# A nanobody against a DapH/DapD/GlmU-related protein

A tryptophan flanked by acidic residues is the landmark of this site on a DapH/DapD/GlmU-related protein from Porphyromonas. Every structure and binding outcome here is computed, not measured.

Target sequence: MKLLKIETEDGAVIEYRYKDVEQLKRLLPRSLRIKIGSDVELGNYVLIRENVKIGDGCIIGDDVEICSDVKIGNNVQIGAWCTIMDGVRIKDNAYLSPATDVTGE

Starting nanobody (VHH): QVQLVESGGGLVQAGDSLRLSCAASGRTDDIKYMAWFRQAPGKEREFVAAIGLSNTSPYYADSVRGRFTISKDNAKNTVNLRMNSLKSEDTAIYYCAARPGLPIRGDDVKTRKTYWGQGTQVTVSS

This is the structural model for those sequences.
Amino acid sequence: MKLLKIETEDGAVIEYRYKDVEQLKRLLPRSLRIKIGSDVELGNYVLIRENVKIGDGCIIGDDVEICSDVKIGNNVQIGAWCTIMDGVRIKDNAYLSPATDVTGE
Amino acid sequence: QVQLVESGGGLVQAGDSLRLSCAASGRTDDIKYMAWFRQAPGKEREFVAAIGLSNTSPYYADSVRGRFTISKDNAKNTVNLRMNSLKSEDTAIYYCAARPGLPIRGDDVKTRKTYWGQGTQVTVSS
């Protein structure tokens, strides 16, 4: 069982326990506007804010934090403990080493 | 400013146990998470284990799950990594890391900072 955290706009944190990513996709409320592609692997304790898109084939490490309005392309690898700040766009095939903070620019 | 000092590294034989400690000092009230990373020669730094400093469960990389235990002591300023059943592939410099919680939306993004210790060498011989 893995845990995903969702932080809503009012600061509340909602925890989802799940066995696989396809089950998780069915649990997430549509109002959050979180879209997760096919063949995505998520680490444990990932945190996602609203309006996030994760493309196909991504591997997201443990304790990654994905802020609001982030768009992640296809086949992206994000190491553990990365933080992706609001509005950042990550191109297809990118690799982020562990503990990287990515700002919007 | 937060300073992290690792201790407990050394040379051991495969199958041995070792306990690493990381002491945090300075302005630690903003720190929400602490972790261990490691880097072997010629390899990228990799995640080992993390623990939240309040109400969170510890978690581990697959390569160490069941063998390593991360814990915090009552002082809240120290985390430990107990490493059991050590293997030669566990040989690395082990780094302590600490970071605050997620930044406030739209604010403080540029002040978010991960703090790193200087590392402690663990060498596992066969």

Numbering runs sequentially along each chain, not by an antibody scheme. The target's Trp81 starts out surrounded by the binder's Tyr33, Ala35, Phe37, Ala50, Ala97 and Arg99, with the target's Asp63 and Glu65 nearby. Each round edits the binder, beginning from the reference, meaning the best design so far.

## CDR3 and the walls around the tryptophan

Round 1 puts alanine in place of Arg105, leucine in place of Gly106 and proline in place of Arg112, all in CDR3. Arg105 forms a salt bridge with the target's Glu50 and hydrogen-bonds to its Ser68 and Glu7–Thr8 backbone. Gly106 grazes target Asp86, and Arg112 holds target Glu65 and Thr83.

The variant ranks worse and has no reliable docked structure. Losing the arginines' polar contacts may explain this, but the edits cannot be separated.

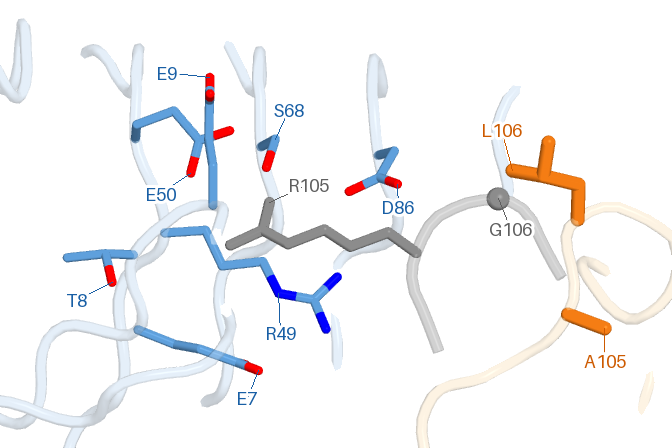
Alanine at 105 and leucine at 106 (orange, old side chains gray), overlaid on the earlier pose beside target Glu7, Arg49, Glu50, Ser68 and Asp86 (blue). Dashes in these pictures mark polar contacts in a single prediction; the description keeps to bonds found in a majority of the models.

Round 2 tries methionine in place of Ala35 in CDR1 and phenylalanine in place of Tyr59 in CDR2. Ala35 lies against target Trp81, while Tyr59 hydrogen-bonds to that residue and target Asp63.

This is a poorer predicted binder, with uncertain placement. Methionine might crowd the tryptophan, and phenylalanine lacks tyrosine's hydroxyl.

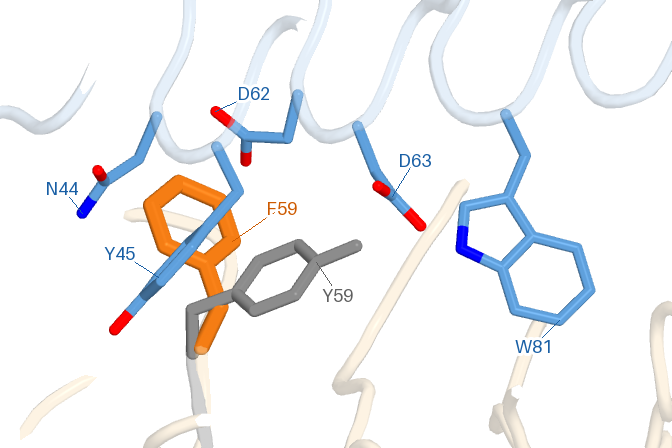
Phenylalanine in place of Tyr59, overlaid on the earlier pose near target Tyr45, Asp62, Asp63 and Trp81.

Round 3 brings arginine in place of Tyr33, proline in place of Arg105 and tyrosine in place of Gly106. Tyr33, in CDR1, rests on target Trp81. Arg105, for all its polar contacts, sits close to the target's like-charged Arg49, and Gly106 skims target Asp86.

The combination ranks better and becomes the reference. Arg33 forms a salt bridge with target Asp63, Pro105 leans on target Arg49, and Tyr106 has no consistent partner at this stage. Gaining a charge pair while relieving a repulsion is a plausible explanation, though no edit is isolated.

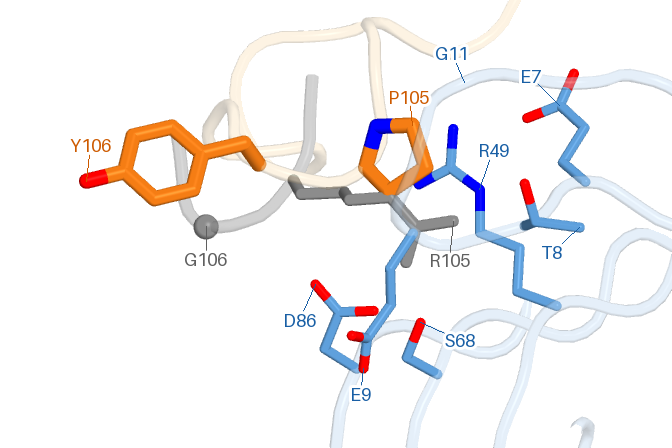
Proline at 105 and tyrosine at 106, with target Glu7, Glu9, Arg49, Ser68 and Asp86.

## CDR3 beside the acidic patch

Round 4 uses tryptophan in place of Ala97, threonine in place of Arg99 and glycine in place of Leu102. Ala97 and Arg99 both touch target Trp81, and Arg99 also pairs with target Asp63 and Glu65. Leu102 covers the target's Arg49, Glu65 and Cys67.

The set is predicted to be severely damaging, and no dependable complex emerges. Added bulk, lost charge and lost packing could all contribute.

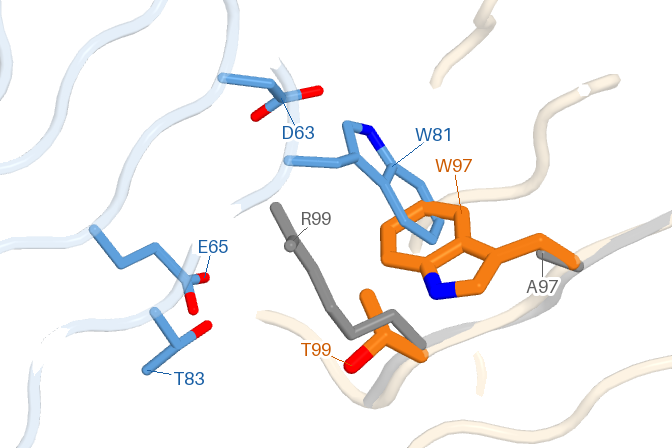
Threonine at 99 and tryptophan at 97, overlaid on the earlier pose with target Asp63, Glu65, Trp81 and Thr83.

Round 5 has one edit, aspartate in place of Arg99. Besides its salt bridges, this arginine hydrogen-bonds to the target backbone at Asp63 and Trp81.

The variant ranks far worse and cannot be placed with confidence. Aspartate probably fails in both reach and charge, putting a short, negative side chain opposite the target's carboxylates.

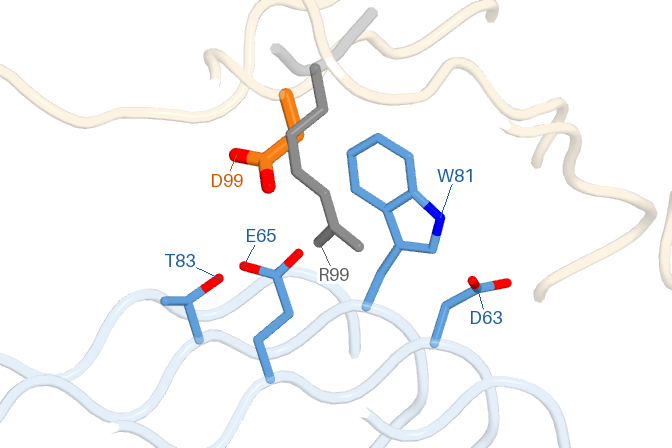
Aspartate in place of Arg99, with target Asp63, Glu65, Trp81 and Thr83.

Round 6 tests serine in place of Ile104, which only brushes target Arg49.

It underperforms in silico. Ser104 makes no lasting contact, and the binder's Arg99 loses its salt bridge to target Asp63. The larger side chain may therefore help indirectly, by supporting the shape of CDR3.

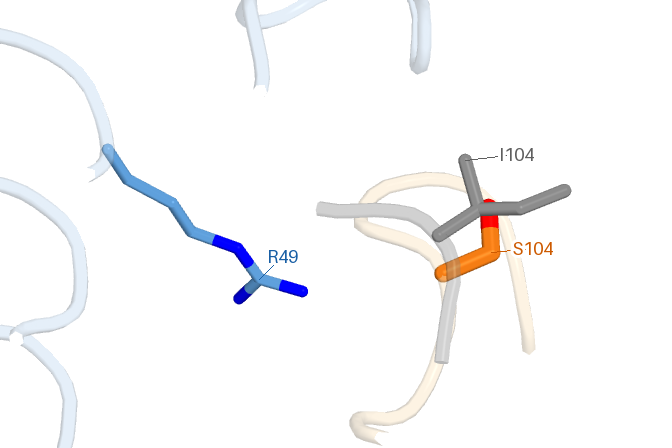
Serine in place of Ile104, with target Arg49.

Round 7 puts tyrosine in place of Ala97, whose methyl group meets target Trp81.

The result is a much poorer predicted binder without a settled pose. There is probably no room for an aromatic ring where the target's indole has to sit.

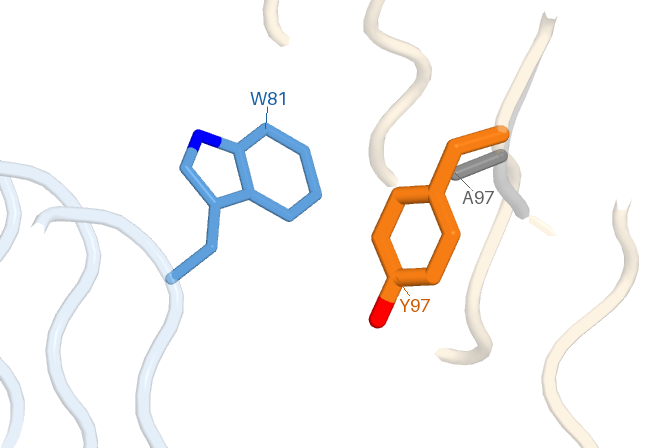
Tyrosine in place of Ala97, with target Trp81.

## CDR2 and the binder's charged residues

Round 8 combines aspartate in place of Ser57, alanine in place of Pro105 and proline in place of Arg112. Ser57 skims target Tyr45, Pro105 rests on target Arg49, and Arg112 engages target Glu65 and Thr83.

This design ranks worse. Asp57 gains packing on target Tyr45, but Ala105 makes only glancing contact and Pro112 none that persists. The binder's Arg99 and Leu102 also lose contacts, suggesting a wider disturbance of CDR3.

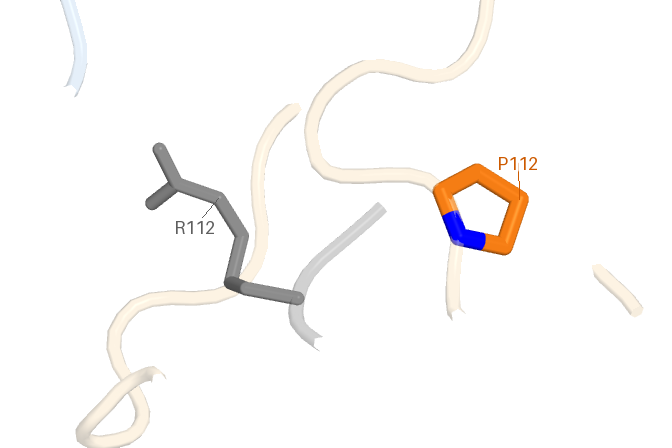
Proline in place of Arg112, with the old binder overlaid on the new pose and no target residue near enough to draw.

Round 9 pairs phenylalanine in place of Ser57, at the edge of target Tyr45, with glycine in place of Arg112, the partner of target Glu65 and Thr83.

The pair underperforms badly in silico, leaving the docking uncertain. Glycine removes a salt bridge and may loosen the loop, although its effect is not isolated.

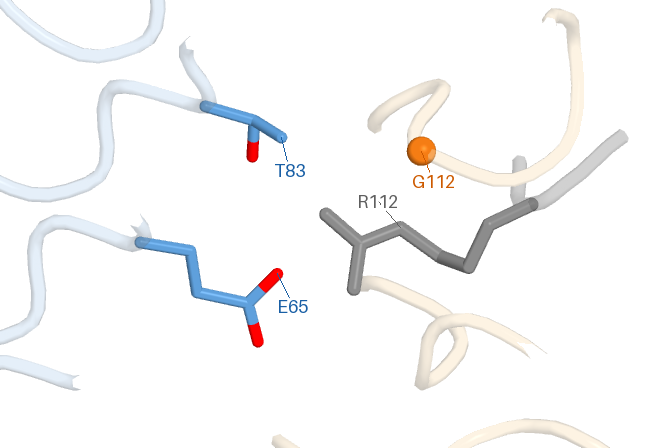
Glycine in place of Arg112, with target Glu65 and Thr83.

Round 10 introduces leucine in place of Arg33, phenylalanine in place of Tyr59 and histidine in place of Arg99. Each old residue makes a polar contact with target Asp63.

The ranking is far worse, with no trustworthy pose. That aspartate likely loses its partners, since leucine and phenylalanine are nonpolar and histidine is short and mostly neutral.

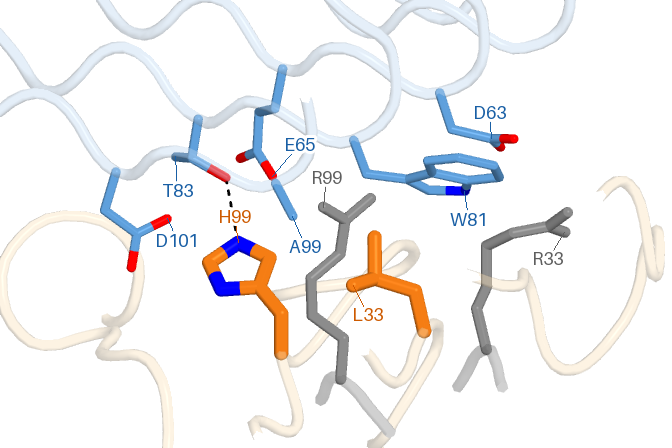
Histidine at 99 and leucine at 33, with target Asp63, Glu65, Trp81, Thr83 and Asp101.

Round 11 takes phenylalanine in place of Ser57 and arginine in place of Ile104. The old residues lightly touch target Tyr45 and Arg49, respectively.

This variant outperforms the reference in silico and replaces it. Phe57 has no stable contact, and Arg104 only grazes target Arg49 and Asp86, so their own contacts do not explain the gain. Elsewhere, binder Arg33 takes over target Tyr45 from Tyr59, and framework Glu44 reaches target Pro98, which suggests a small shift in seating.

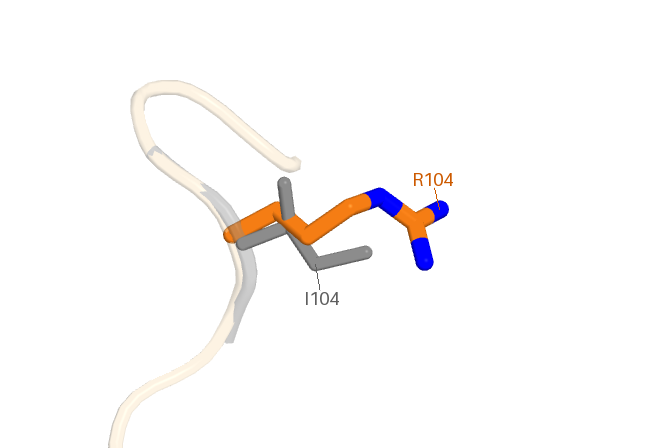
Arginine in place of Ile104, with the old binder overlaid on the new pose and no target residue within drawing range.

Round 12 tries leucine in place of Asp108, a CDR3 residue with no regular target contact.

The edit is predicted to be damaging. Leu108 finds no partner either, while binder Arg33 loses its hydrogen bond to target Tyr45 and binder Glu44 leaves target Pro98. The effect appears indirect, and its cause is unclear.

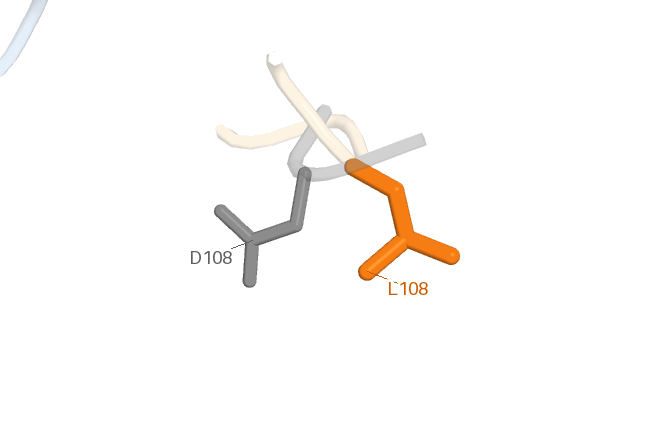
Leucine in place of Asp108, with no target residue close enough to show.

Round 13 has phenylalanine in place of Tyr59, asparagine in place of Arg99 and threonine in place of Arg104. Tyr59 now touches target Asn44 and hydrogen-bonds to target Asp62. Arg99 bridges the target's Asp63 and Glu65, and Arg104 skirts its Arg49 and Asp86.

A far poorer predicted binder results. Phe59 lies against target Tyr45, Asp62 and Asp63, and Thr104 stays peripheral. Asn99 keeps contact with target Trp81 but forms no salt bridges. Binder Arg33 picks up target Glu65, apparently without making up the loss.

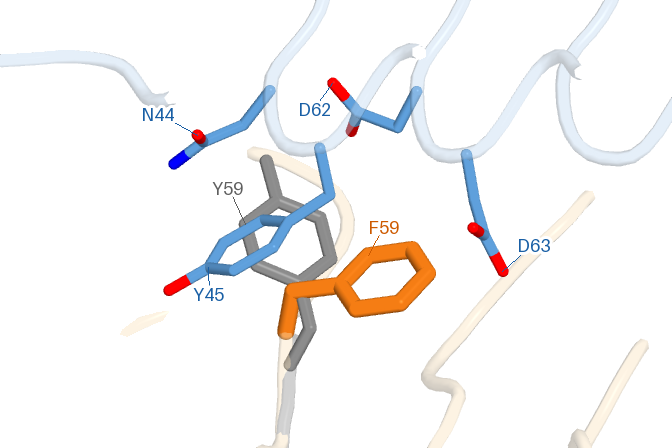
Phenylalanine in place of Tyr59, with target Asn44, Tyr45, Asp62 and Asp63.

Round 14 tests leucine in place of Tyr59, the neighbor of target Asn44 and Asp62.

The edit is predicted to be strongly advantageous and is carried forward. Leu59 nestles against target Asn44, Tyr45 and Asp63. The binder's Ala50, Phe57 and Thr114 gain contacts with the target's Trp81, Asn44 and Asp101, respectively, although hydrogen bonds from binder Arg33 and Arg99 are lost. A smaller hydrophobic side chain seems to let the whole face fit more closely.

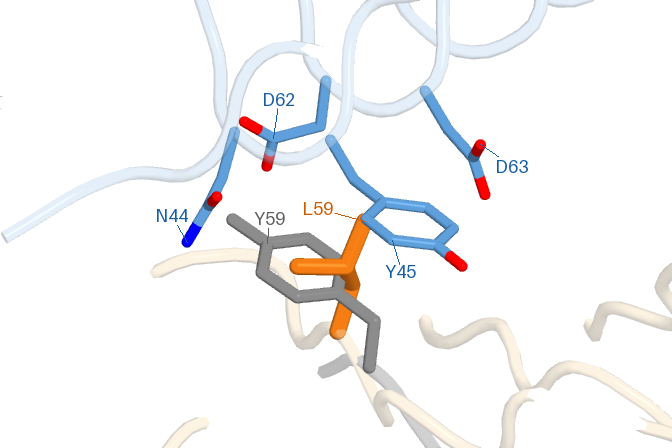
Leucine in place of Tyr59, with target Asn44, Tyr45, Asp62 and Asp63.

## The base of CDR3 and CDR1

Round 15 puts phenylalanine in place of Ala98, which scarcely reaches target Trp81, and isoleucine in place of Arg99, the partner of target Asp63 and Glu65.

The design ranks far worse and yields no convincing complex. Isoleucine cannot pair with the acids, and the added ring may distort the base of the loop.

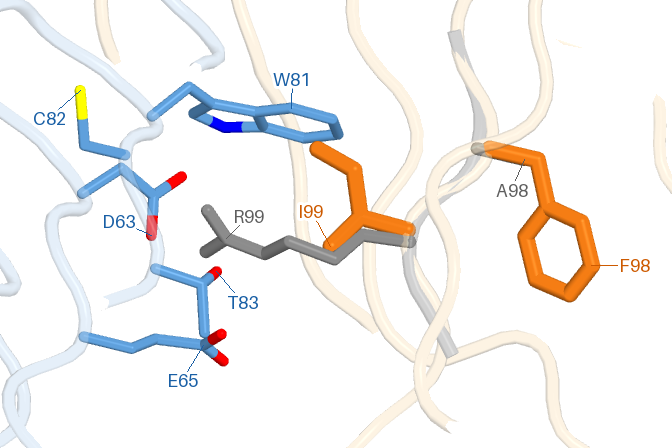
Isoleucine at 99 and phenylalanine at 98, overlaid on the earlier pose with target Asp63, Glu65, Trp81 and Thr83.

Round 16 uses isoleucine in place of Ala35, directly against target Trp81.

It underperforms by a wide margin in silico. Ile35 still touches the tryptophan, but the binder's Phe47 and Ala50 no longer do, and its Arg99 rearranges to reach target Thr83 and Asp101. The branched side chain probably keeps the indole from seating fully, a cost the new polar contacts do not repay.

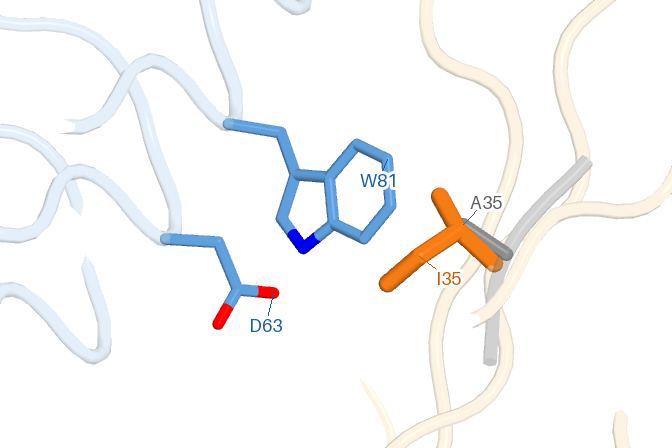
Isoleucine in place of Ala35, with target Asp63 and Trp81.

Round 17 combines tyrosine in place of Arg33, phenylalanine in place of Ala98 and tyrosine in place of Leu102. Arg33 contacts target Tyr45 and Asp63, Ala98 brushes target Trp81, and Leu102 lies over target Arg49, Glu65 and Cys67.

Together they are predicted to be highly damaging, and the pose is unresolved. Either the lost salt bridge or the aromatic bulk could be responsible.

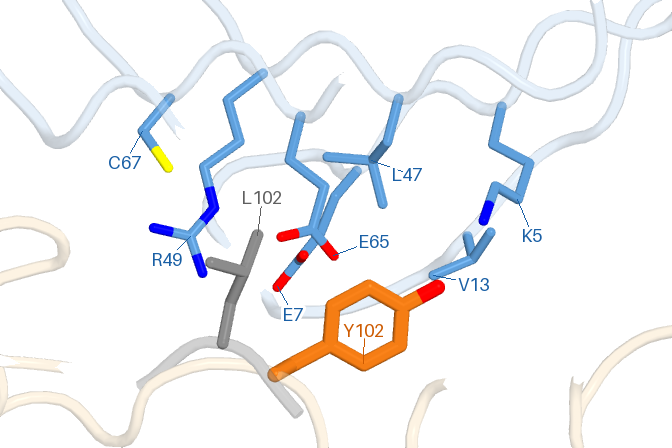
Tyrosine in place of Leu102, overlaid on the earlier pose near target Leu47, Arg49, Glu65 and Cys67.

Round 18 tries leucine in place of Arg33, which leans on target Tyr45 and pairs with target Asp63.

This is a much poorer predicted binder, with no reliable placement. Leucine offers neither arginine's charge nor the hydroxyl and ring of the original tyrosine, so a purely aliphatic group seems ill suited to this acidic edge.

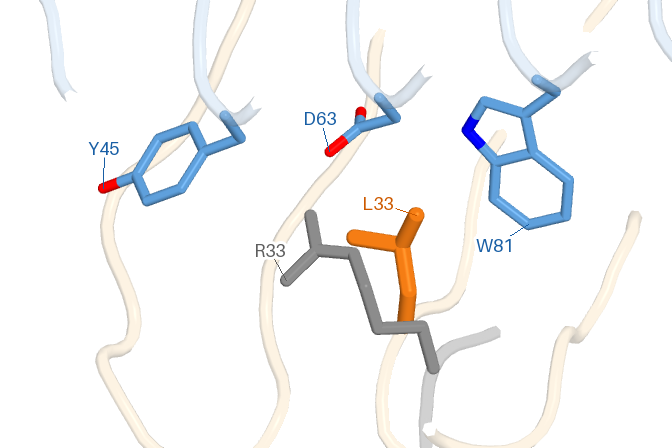
Leucine in place of Arg33, with target Tyr45, Asp63 and Trp81.

## The whole interface

The best design is the reference from round 14, which ranks far better than the start and has a confidently predicted interface. It carries Arg33, Pro105 and Tyr106 from round 3, Phe57 and Arg104 from round 11, and Leu59 from round 14.

Final sequence: QVQLVESGGGLVQAGDSLRLSCAASGRTDDIKRMAWFRQAPGKEREFVAAIGLSNTFPLYADSVRGRFTISKDNAKNTVNLRMNSLKSEDTAIYYCAARPGLPRPYDDVKTRKTYWGQGTQVTVSS

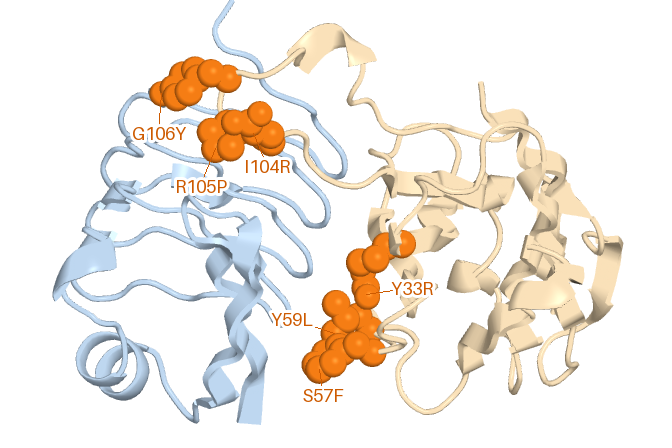
The final complex, with the target pale blue, the binder pale orange and the side chains that differ from the start as orange spheres.

The predictions favor a roomy hydrophobic pocket for target Trp81. The binder lines it with small Ala35, Ala50 and Ala97 and the framework aromatics Phe37 and Phe47. Beside it, they favor long, positive side chains facing target Asp63 and Glu65. Single edits support the binder's Arg33 and Arg99, while the case for Arg112 rests on combined edits.

Toward target Asn44 and Tyr45, leucine is favored over tyrosine at binder position 59, with Phe57 packing alongside in the final model. On the CDR3 side, binder Leu102 and Pro105 cover target Arg49, and Tyr106 ends up hydrogen-bonded to target Asp69 and Asp86, though none of these is tested alone.

The predictions argue against adding bulk at binder positions 35 and 97 or removing the arginines that face the acidic patch. They also discourage treating CDR3 positions with little target contact as free to change, since serine at 104 and leucine at 108 each make a poorer predicted binder.